The starting design was a 90-residue minibinder directed at a DUF6471 domain-containing protein from Cellvibrionaceae.

Target sequence: MSERYKDPVMQEVIRRTIRAAMVEENIGYRELSDRLAKAGVQQKESTLRTKISTGIMTSSLFLHLLHATKVRTLDMAALMMKYQNLSDEIMDD

Starting design: MSKKLKKIEKEVKKEVEEALKEEGGIPEEEIEAFKELMSELIEELKNMSIKEFIKYIKKIIKILKKRGVPNEKAFAAGFEAALEVLEKNQ

The predicted pose of the binder on its target:
């Protein structure tokens, strides 16, 4: 998390994306950890649970998670609609 | 990492651990994983003001509390503990 951009709303969108992909692939965090390890990405089950539950992760890990959960496409219009809806609900400055 | 930032990080990790233990039912390895995540986040103070970072943490807490998903109460408590330390150093 050395990026300057910090966006908790987008982090929630990331969480929902990976959680939905896990449901679709019918896998838990243990199997996800195992798949990442086979691809050379070492992430303990507890670490994945924390990062996915908070949506706080590197862009590289996000892409590896999409690959590990067999997501082939992202519907950016749907993602940005969720982003906008969440932003409207928690509009606090 | 500056000495001031290291002190903030150390205090945050200590308070986060205490808050997560008070919640109960959280495996020790998940507590350690959250402490490491917090360490990574605290490094962002090199790139942003503590005031901006506090706003970021407050938004995370609000989002976590909005969803009634298991384990989010514990993570919210962890971020709240971190927030208290950060506000003392503002």
């Amino acid at each position: 998390m050395s990026e300057r951009y910090k966006d908790p709303v987008m982090q929630e969108v990331i969480r929902r994306t990976i959680r939905a992909a896990m449901v679709e692939e019918n896998i838990g965090y243990r199997e996800l950890s195992d798949r990442l390890a086979k691809a050379g990405v070492q992430q303990k089950e507890s670490t994945l649970r924390t990062k996915i539950s908070t949506g706080i992760m590197t862009s590289s890990l996000f892409l590896h998670l999409l690959h590990a959960t067999k997501v082939r496409t992202l519907d950016m219009a749907a993602l940005m609609m969720k982003y906008q809806n969440l932003s409207d609900e928690i509009m606090d400055d | 990492m500056s000495k001031k930032l290291k002190k903030i990080e150390k205090e945050v990790k200590k308070e986060v651990e205490e808050a997560l233990k008070e919640e109960g039912g959280i495996p020790e390895e998940e507590i350690e994983a959250f402490k490491e995540l917090m360490s990574e986040l605290i490094e962002e103070l090199k790139n942003m003001s503590i005031k901006e970072f506090i706003k970021y943490i407050k938004k995370i807490i609000k989002i976590l509390k909005k969803r009634g998903v298991p384990n989010e109460k514990a993570f919210a408590a962890g971020f709240e503990a971190a927030l208290e330390v950060l506000e003392k150093n503002q």

The binder's second helix lay along target Ser46 to Ile56 and reached the target's N-terminus. Its third helix covered target Pro8 to Glu12 and Ile90, while its fourth met target Thr50 and Ser53. All structures and binding effects described here were predicted, not measured. Each candidate was made from the incumbent, the best design so far, and only improvements were carried forward.

## Candidate 1: position 63

Binder Ile63, which rested against target Pro8, Val9, Glu12 and Ile90, was changed to Tyr. Engineered into the incumbent, this edit loosened predicted binding. No reliable pose emerged, perhaps because the ring was too bulky for the site.

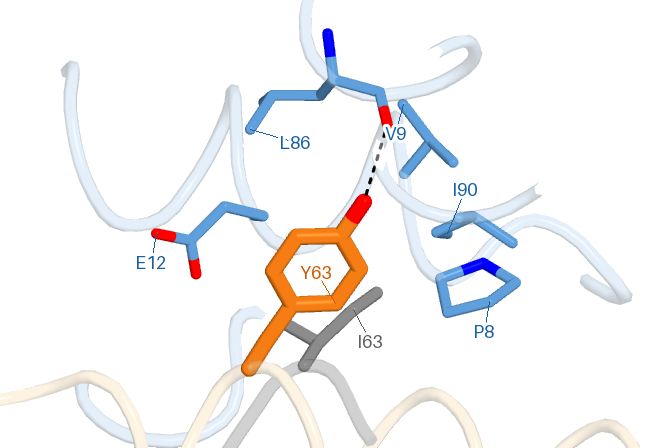
Ile63 to Tyr beside target Pro8, Val9, Glu12 and Ile90, with the old side chain gray, the new one orange and target residues blue. Throughout, dashed lines are the polar contacts of just the one model drawn; the text goes by what most predictions agree on, which may be fewer bonds.

## Candidate 2: position 75

Binder Phe75, lying against target Thr50 and Ser53, became Tyr. Under this edit the modelled interface grew stronger, giving a new incumbent. Tyr75 also reached target Thr54, as did binder Phe79. The added hydroxyl probably suited this hydroxyl-rich surface.

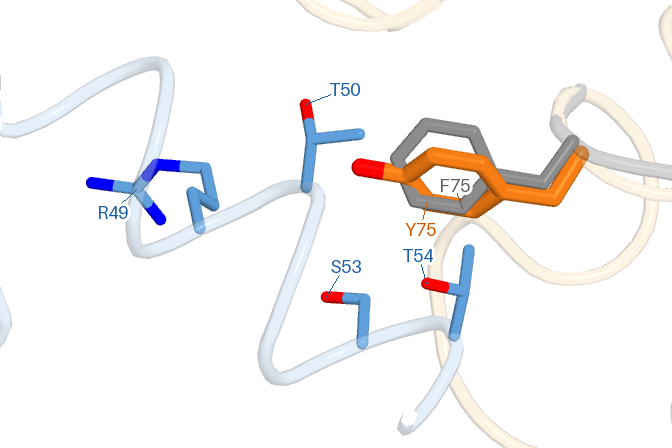
Phe75 to Tyr, with target Thr50, Ser53 and Thr54.

## Candidate 3: position 41

Leu41 to Gly removed a binder side chain that touched target Ile56. The short verdict was likely worse binding. Gly41 only grazed target Tyr5, and neighbouring contacts shifted. Glycine presumably left Ile56 less covered and may have destabilized the binder's helix.

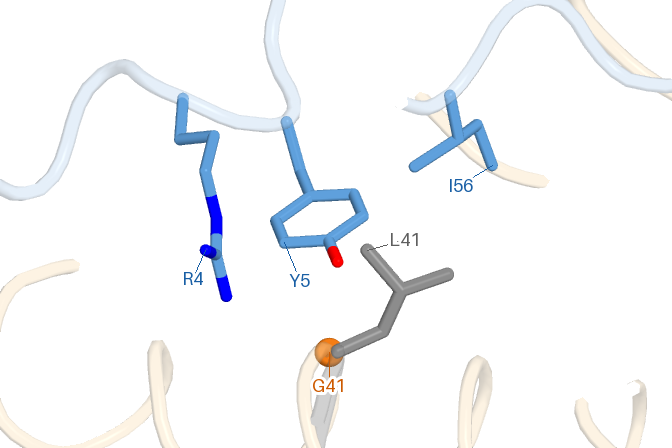
Leu41 to Gly, with target Tyr5 and Ile56.

## Candidate 4: positions 41, 44, 63 and 66

The edits were Leu41 to Phe, Glu44 to Tyr, Ile63 to Val and Lys66 to Tyr. Leu41 had touched target Ile56, Glu44 had paired with target Arg4 and Lys6, Ile63 had covered the target's Pro8 patch, and Lys66 had met target Ile90. The binder ended up binding far worse in the prediction, without a dependable pose. Lost charge pairing or crowding could have contributed, but no edit was isolated.

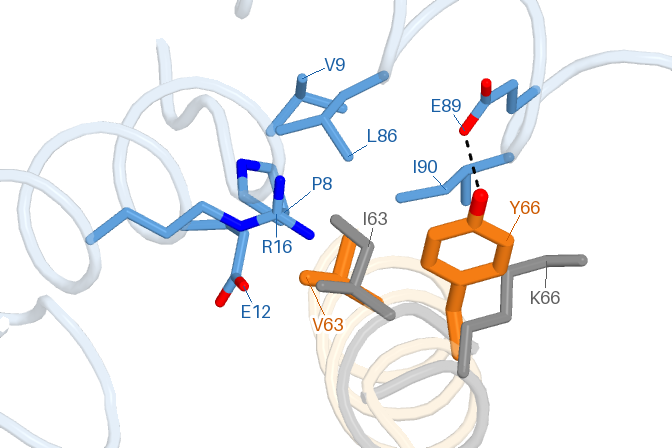
Ile63 to Val and Lys66 to Tyr, with target Pro8, Val9, Glu12 and Ile90.

## Candidate 5: positions 56, 60, 75 and 79

Binder Tyr56, Ile60 and Phe79 each became Leu, and Tyr75 became Glu. The first two had touched target Pro8, and the others target Thr54. Introduced into the incumbent, the set greatly loosened computed binding. The binder could not be placed reliably, plausibly because aromatic packing was stripped from both patches at once.

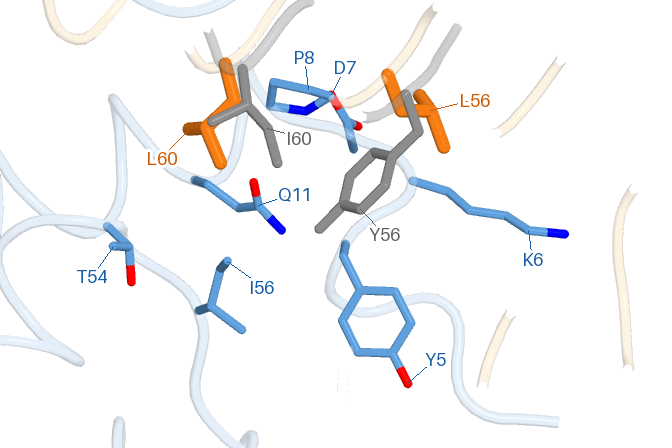
Tyr56 to Leu and Ile60 to Leu, with target Lys6, Pro8 and Gln11.

## Candidate 6: position 56

Binder Tyr56, which lay against target Lys6 and Pro8 and hydrogen-bonded to Gln11, became Asp. The predicted interface became much weaker. Asp56 touched target Tyr5 and Lys6 but reached neither Pro8 nor Gln11, suggesting that a short acid could not replace the ring and its hydroxyl.

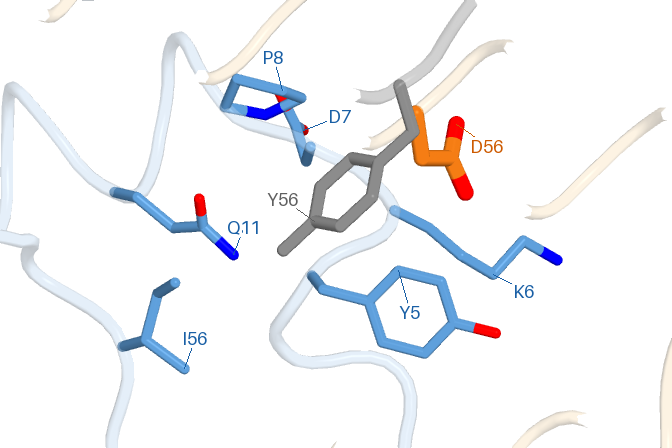
Tyr56 to Asp, with target Tyr5, Lys6, Pro8 and Gln11.

## Candidate 7: position 30

Binder Glu30, in contact with target Arg49, was shortened to Asp. In brief, binding was likely better, and this candidate became the incumbent. Both Asp30 and binder Glu29 now formed salt bridges with Arg49. The shorter side chain may have positioned its charge more favorably.

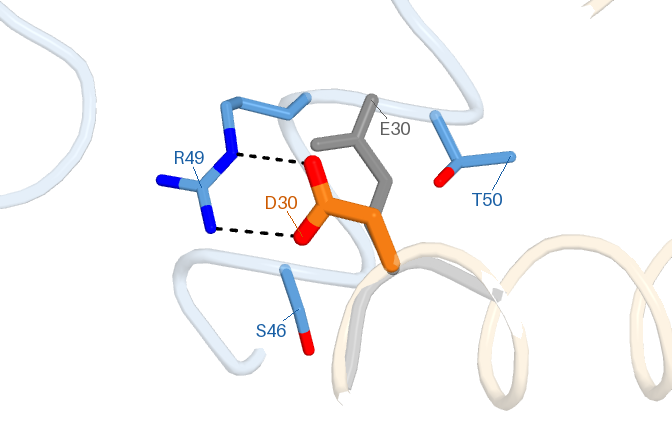
Glu30 to Asp, with target Ser46, Arg49 and Thr50.

## Candidate 8: position 75

Binder Tyr75, spanning target Thr50, Ser53 and Thr54, was returned to Phe. With this edit, the binder was expected to bind worse. Phe75 lost the Thr54 contact, supporting the inference that the hydroxyl's extra reach mattered.

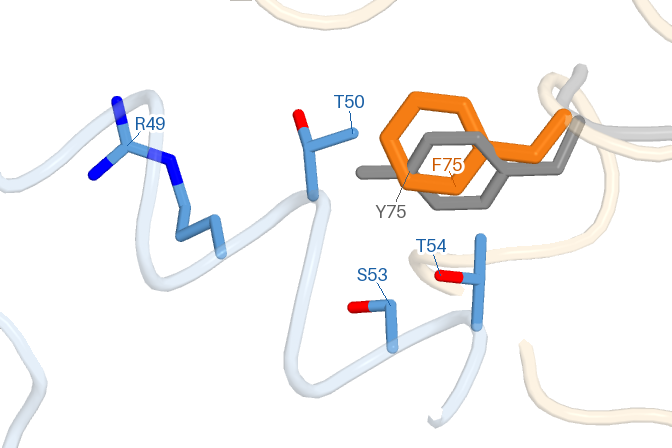
Tyr75 to Phe, with target Thr50, Ser53 and Thr54.

## Candidate 9: positions 34, 37, 59 and 75

Binder Phe34 and Leu37 became Met, Lys59 became Asn and Tyr75 became Trp. Lys59 had touched target Pro8, and the others had converged on target Thr50. Built into the incumbent, these edits sharply loosened predicted binding. Met34, Met37 and Asn59 kept their partners, and Met37 added target Lys51, but Trp75 only brushed the surface. A poorly fitting indole was one possible cause among several.

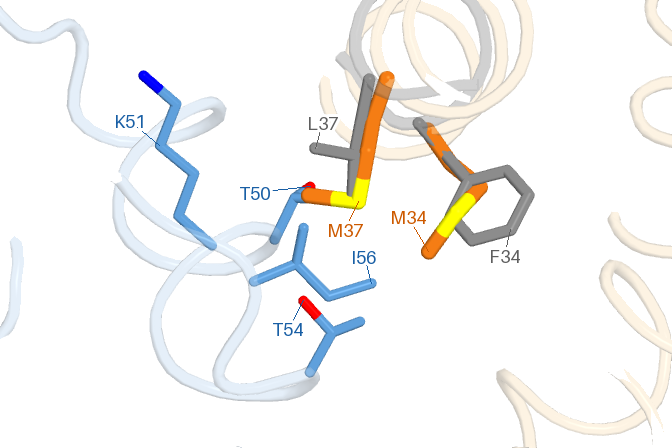
Leu37 to Met and Phe34 to Met, with target Thr50, Lys51, Thr54 and Ile56.

## Candidate 10: positions 30, 37, 44 and 56

This binder combined Asp30 to Asn, Leu37 to Ile, Glu44 to Pro and Tyr56 to Gln. The old residues had met target Arg49, the Thr50 patch, Lys6 and the Pro8 patch, respectively. Under these edits the computed interface became far weaker, with no credible pose. The lost charges, the missing ring and a proline within a helix were all plausible causes.

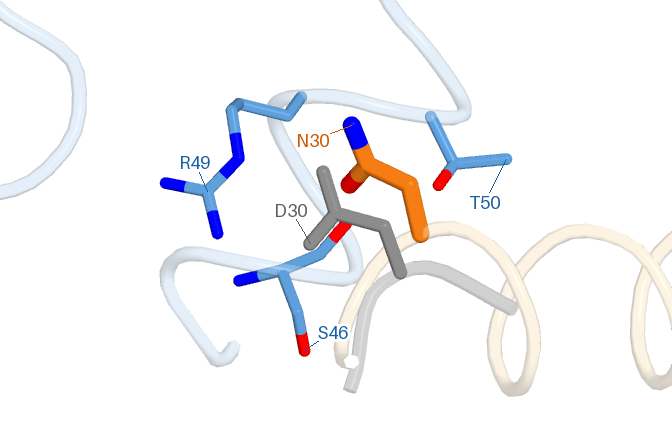
Asp30 to Asn, laid onto the earlier design's pose, with target Ser46, Arg49 and Thr50.

## Candidate 11: position 59

Binder Lys59, which touched target Pro8, became Leu. The verdict was likely no change in binding, so the incumbent stood. Leu59 also touched Pro8, suggesting that the contact relied on hydrocarbon rather than charge.

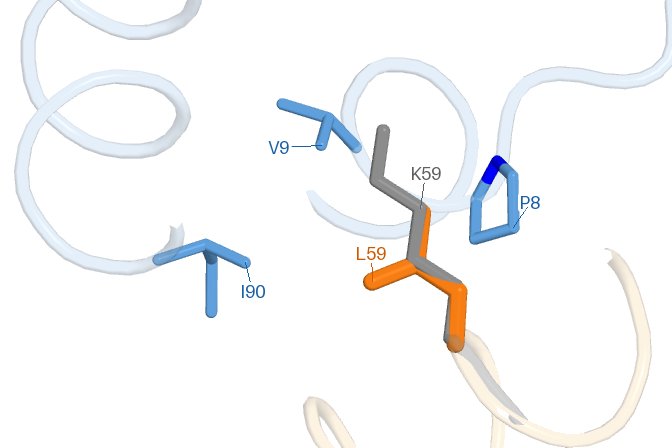
Lys59 to Leu, with target Pro8, Val9 and Ile90.

## Candidate 12: position 44

Binder Glu44, resting against target Lys6, became Asp. The binder ended up with about the same predicted binding, and the edit was set aside. Asp44 formed a salt bridge with Lys6, but such a pair may be worth little on a probably flexible terminus.

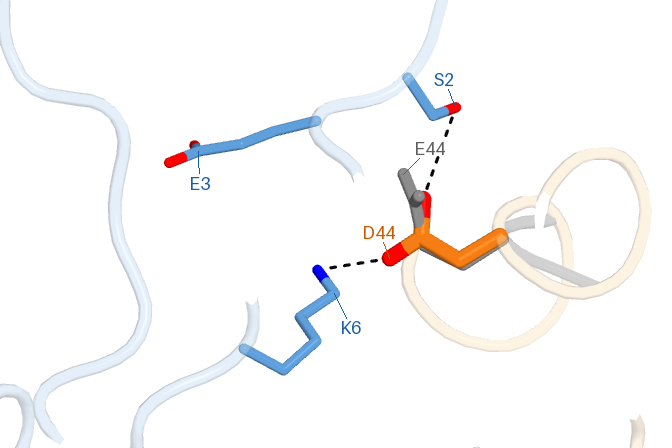
Glu44 to Asp, with target Ser2, Glu3 and Lys6.

## Candidate 13: positions 37, 41, 63 and 66

The binder received Leu37 to Ile, Leu41 to Lys, Ile63 to Glu and Lys66 to Arg. Both leucines had touched target Ile56, and the other two target Ile90. Placed in the incumbent, the edits severely loosened modelled binding, and the pose was uncertain. Charges at the formerly hydrophobic positions 41 and 63 may have been costly, though neither was tested alone.

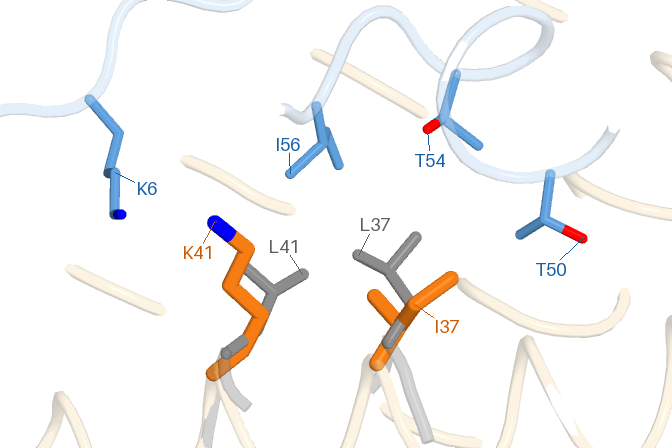
Leu37 to Ile and Leu41 to Lys, laid onto the earlier design's pose, with target Thr50, Thr54 and Ile56.

## Candidate 14: position 56

Tyr56 to Phe removed the binder hydroxyl from a residue hydrogen-bonded to target Gln11. The interface was predicted to become weaker. Phe56 retained target Lys6 and Pro8 but lost Gln11. Since Asp had cost more, ring and hydroxyl probably both contributed.

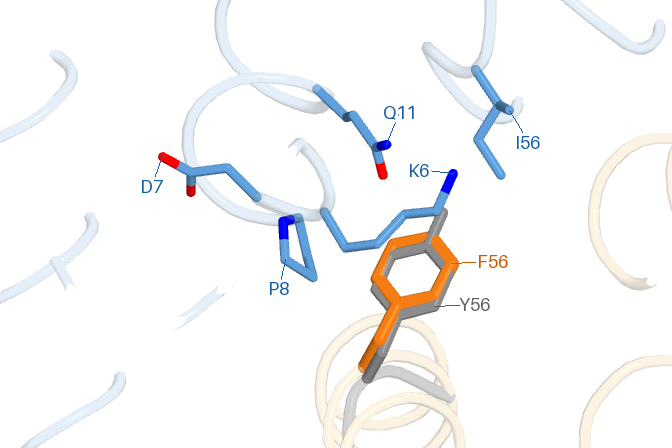
Tyr56 to Phe, with target Lys6, Pro8 and Gln11.

## Candidate 15: position 34

Binder Phe34, which leaned on target Thr50, became Ala. In short, binding was likely far worse. Ala34 scarcely reached Thr50. So local a loss hardly explained the drop, and the ring may also have supported the binder's own fold.

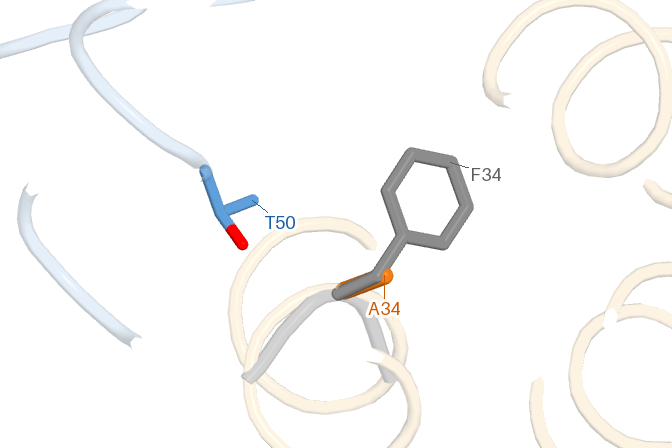
Phe34 to Ala, with target Thr50.

## Candidate 16: position 30

Binder Asp30, salt-bridged to target Arg49, became Gln. The binder came out far worse in computed binding. Gln30 still touched Arg49 and hydrogen-bonded to target Thr50, but the salt bridges from binder positions 29 and 30 disappeared. A neutral amide apparently could not substitute for the charge.

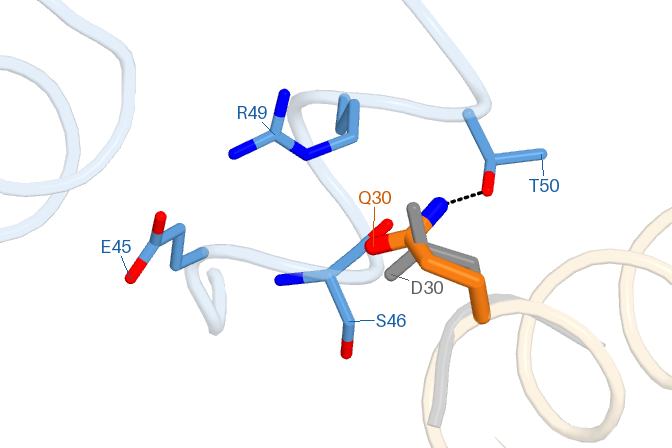
Asp30 to Gln, with target Arg49 and Thr50.

## Candidate 17: positions 29, 44, 59 and 75

The binder edits were Glu29 to Gln, Glu44 to Lys, Lys59 to Glu and Tyr75 to Val. These residues had met target Arg49, Lys6, Pro8 and the Thr50 patch, respectively. Engineered into the incumbent, they greatly loosened predicted binding. Gln29 lost its salt bridge, Lys44 shifted to target Tyr5, Glu59 stayed on Pro8, and Val75 made only glancing contact. Poorer charge matching and the missing ring may both have mattered.

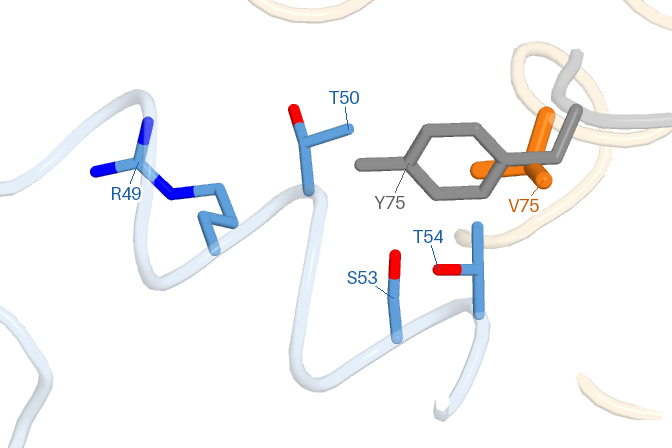
Tyr75 to Val, with target Thr50, Ser53 and Thr54.

## Candidate 18: positions 26, 44, 59 and 74

Ile26 to Val and Ala74 to His, at binder positions without persistent target contact, accompanied Glu44 to Asp and Lys59 to Leu, which faced target Lys6 and Pro8. Under these edits the modelled interface became stronger, and all were retained. Asp44 paired with target Arg4 and Lys6, Leu59 stayed on Pro8, and Val26 and His74 remained out of steady contact. Asp44 and Leu59 had each been neutral alone, and the contacts did not clearly explain the gain.

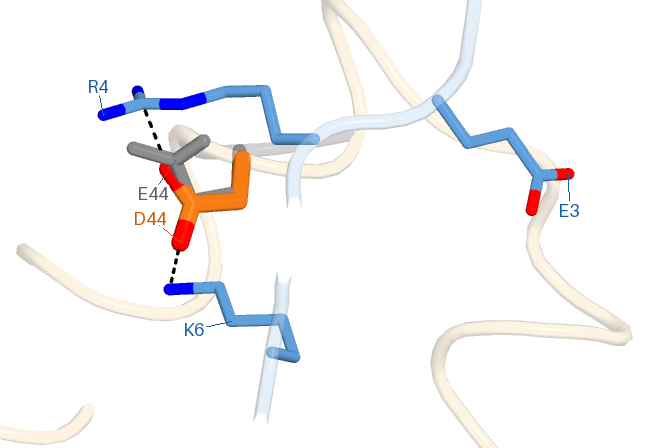
Glu44 to Asp, with target Glu3, Arg4 and Lys6.

## The final design and the target's preferences

The last candidate was the best overall, with a confidently modelled interface and far better predicted binding than the start. It carried Val26, Asp30, Asp44, Leu59, His74 and Tyr75.

Final design: MSKKLKKIEKEVKKEVEEALKEEGGVPEEDIEAFKELMSELIEDLKNMSIKEFIKYIKLIIKILKKRGVPNEKHYAAGFEAALEVLEKNQ

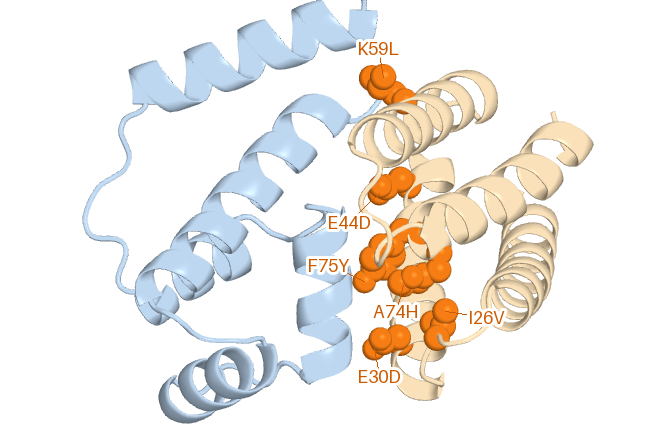
The final complex, with the target pale blue, the binder pale orange and side chains that differ from the start as orange spheres.

The predictions favored tyrosines at binder position 56, against target Pro8 and Gln11, and position 75, across target Thr50, Ser53 and Thr54. Phe was weaker at both. They also favored an acid at binder position 30, preferably Asp, facing target Arg49. Hydrophobic support appeared to come from binder Leu41 on target Ile56, Ile63 on target Pro8 and Val9, and Phe34, although its Thr50 contact was absent from the final model. Binder position 44 accepted either acid, and position 59 either Lys or Leu.

The predictions argued against shrinking binder residues 34, 41 or 56, placing a bulky ring at 63, neutralizing the charge at 30, or replacing several packing residues at once.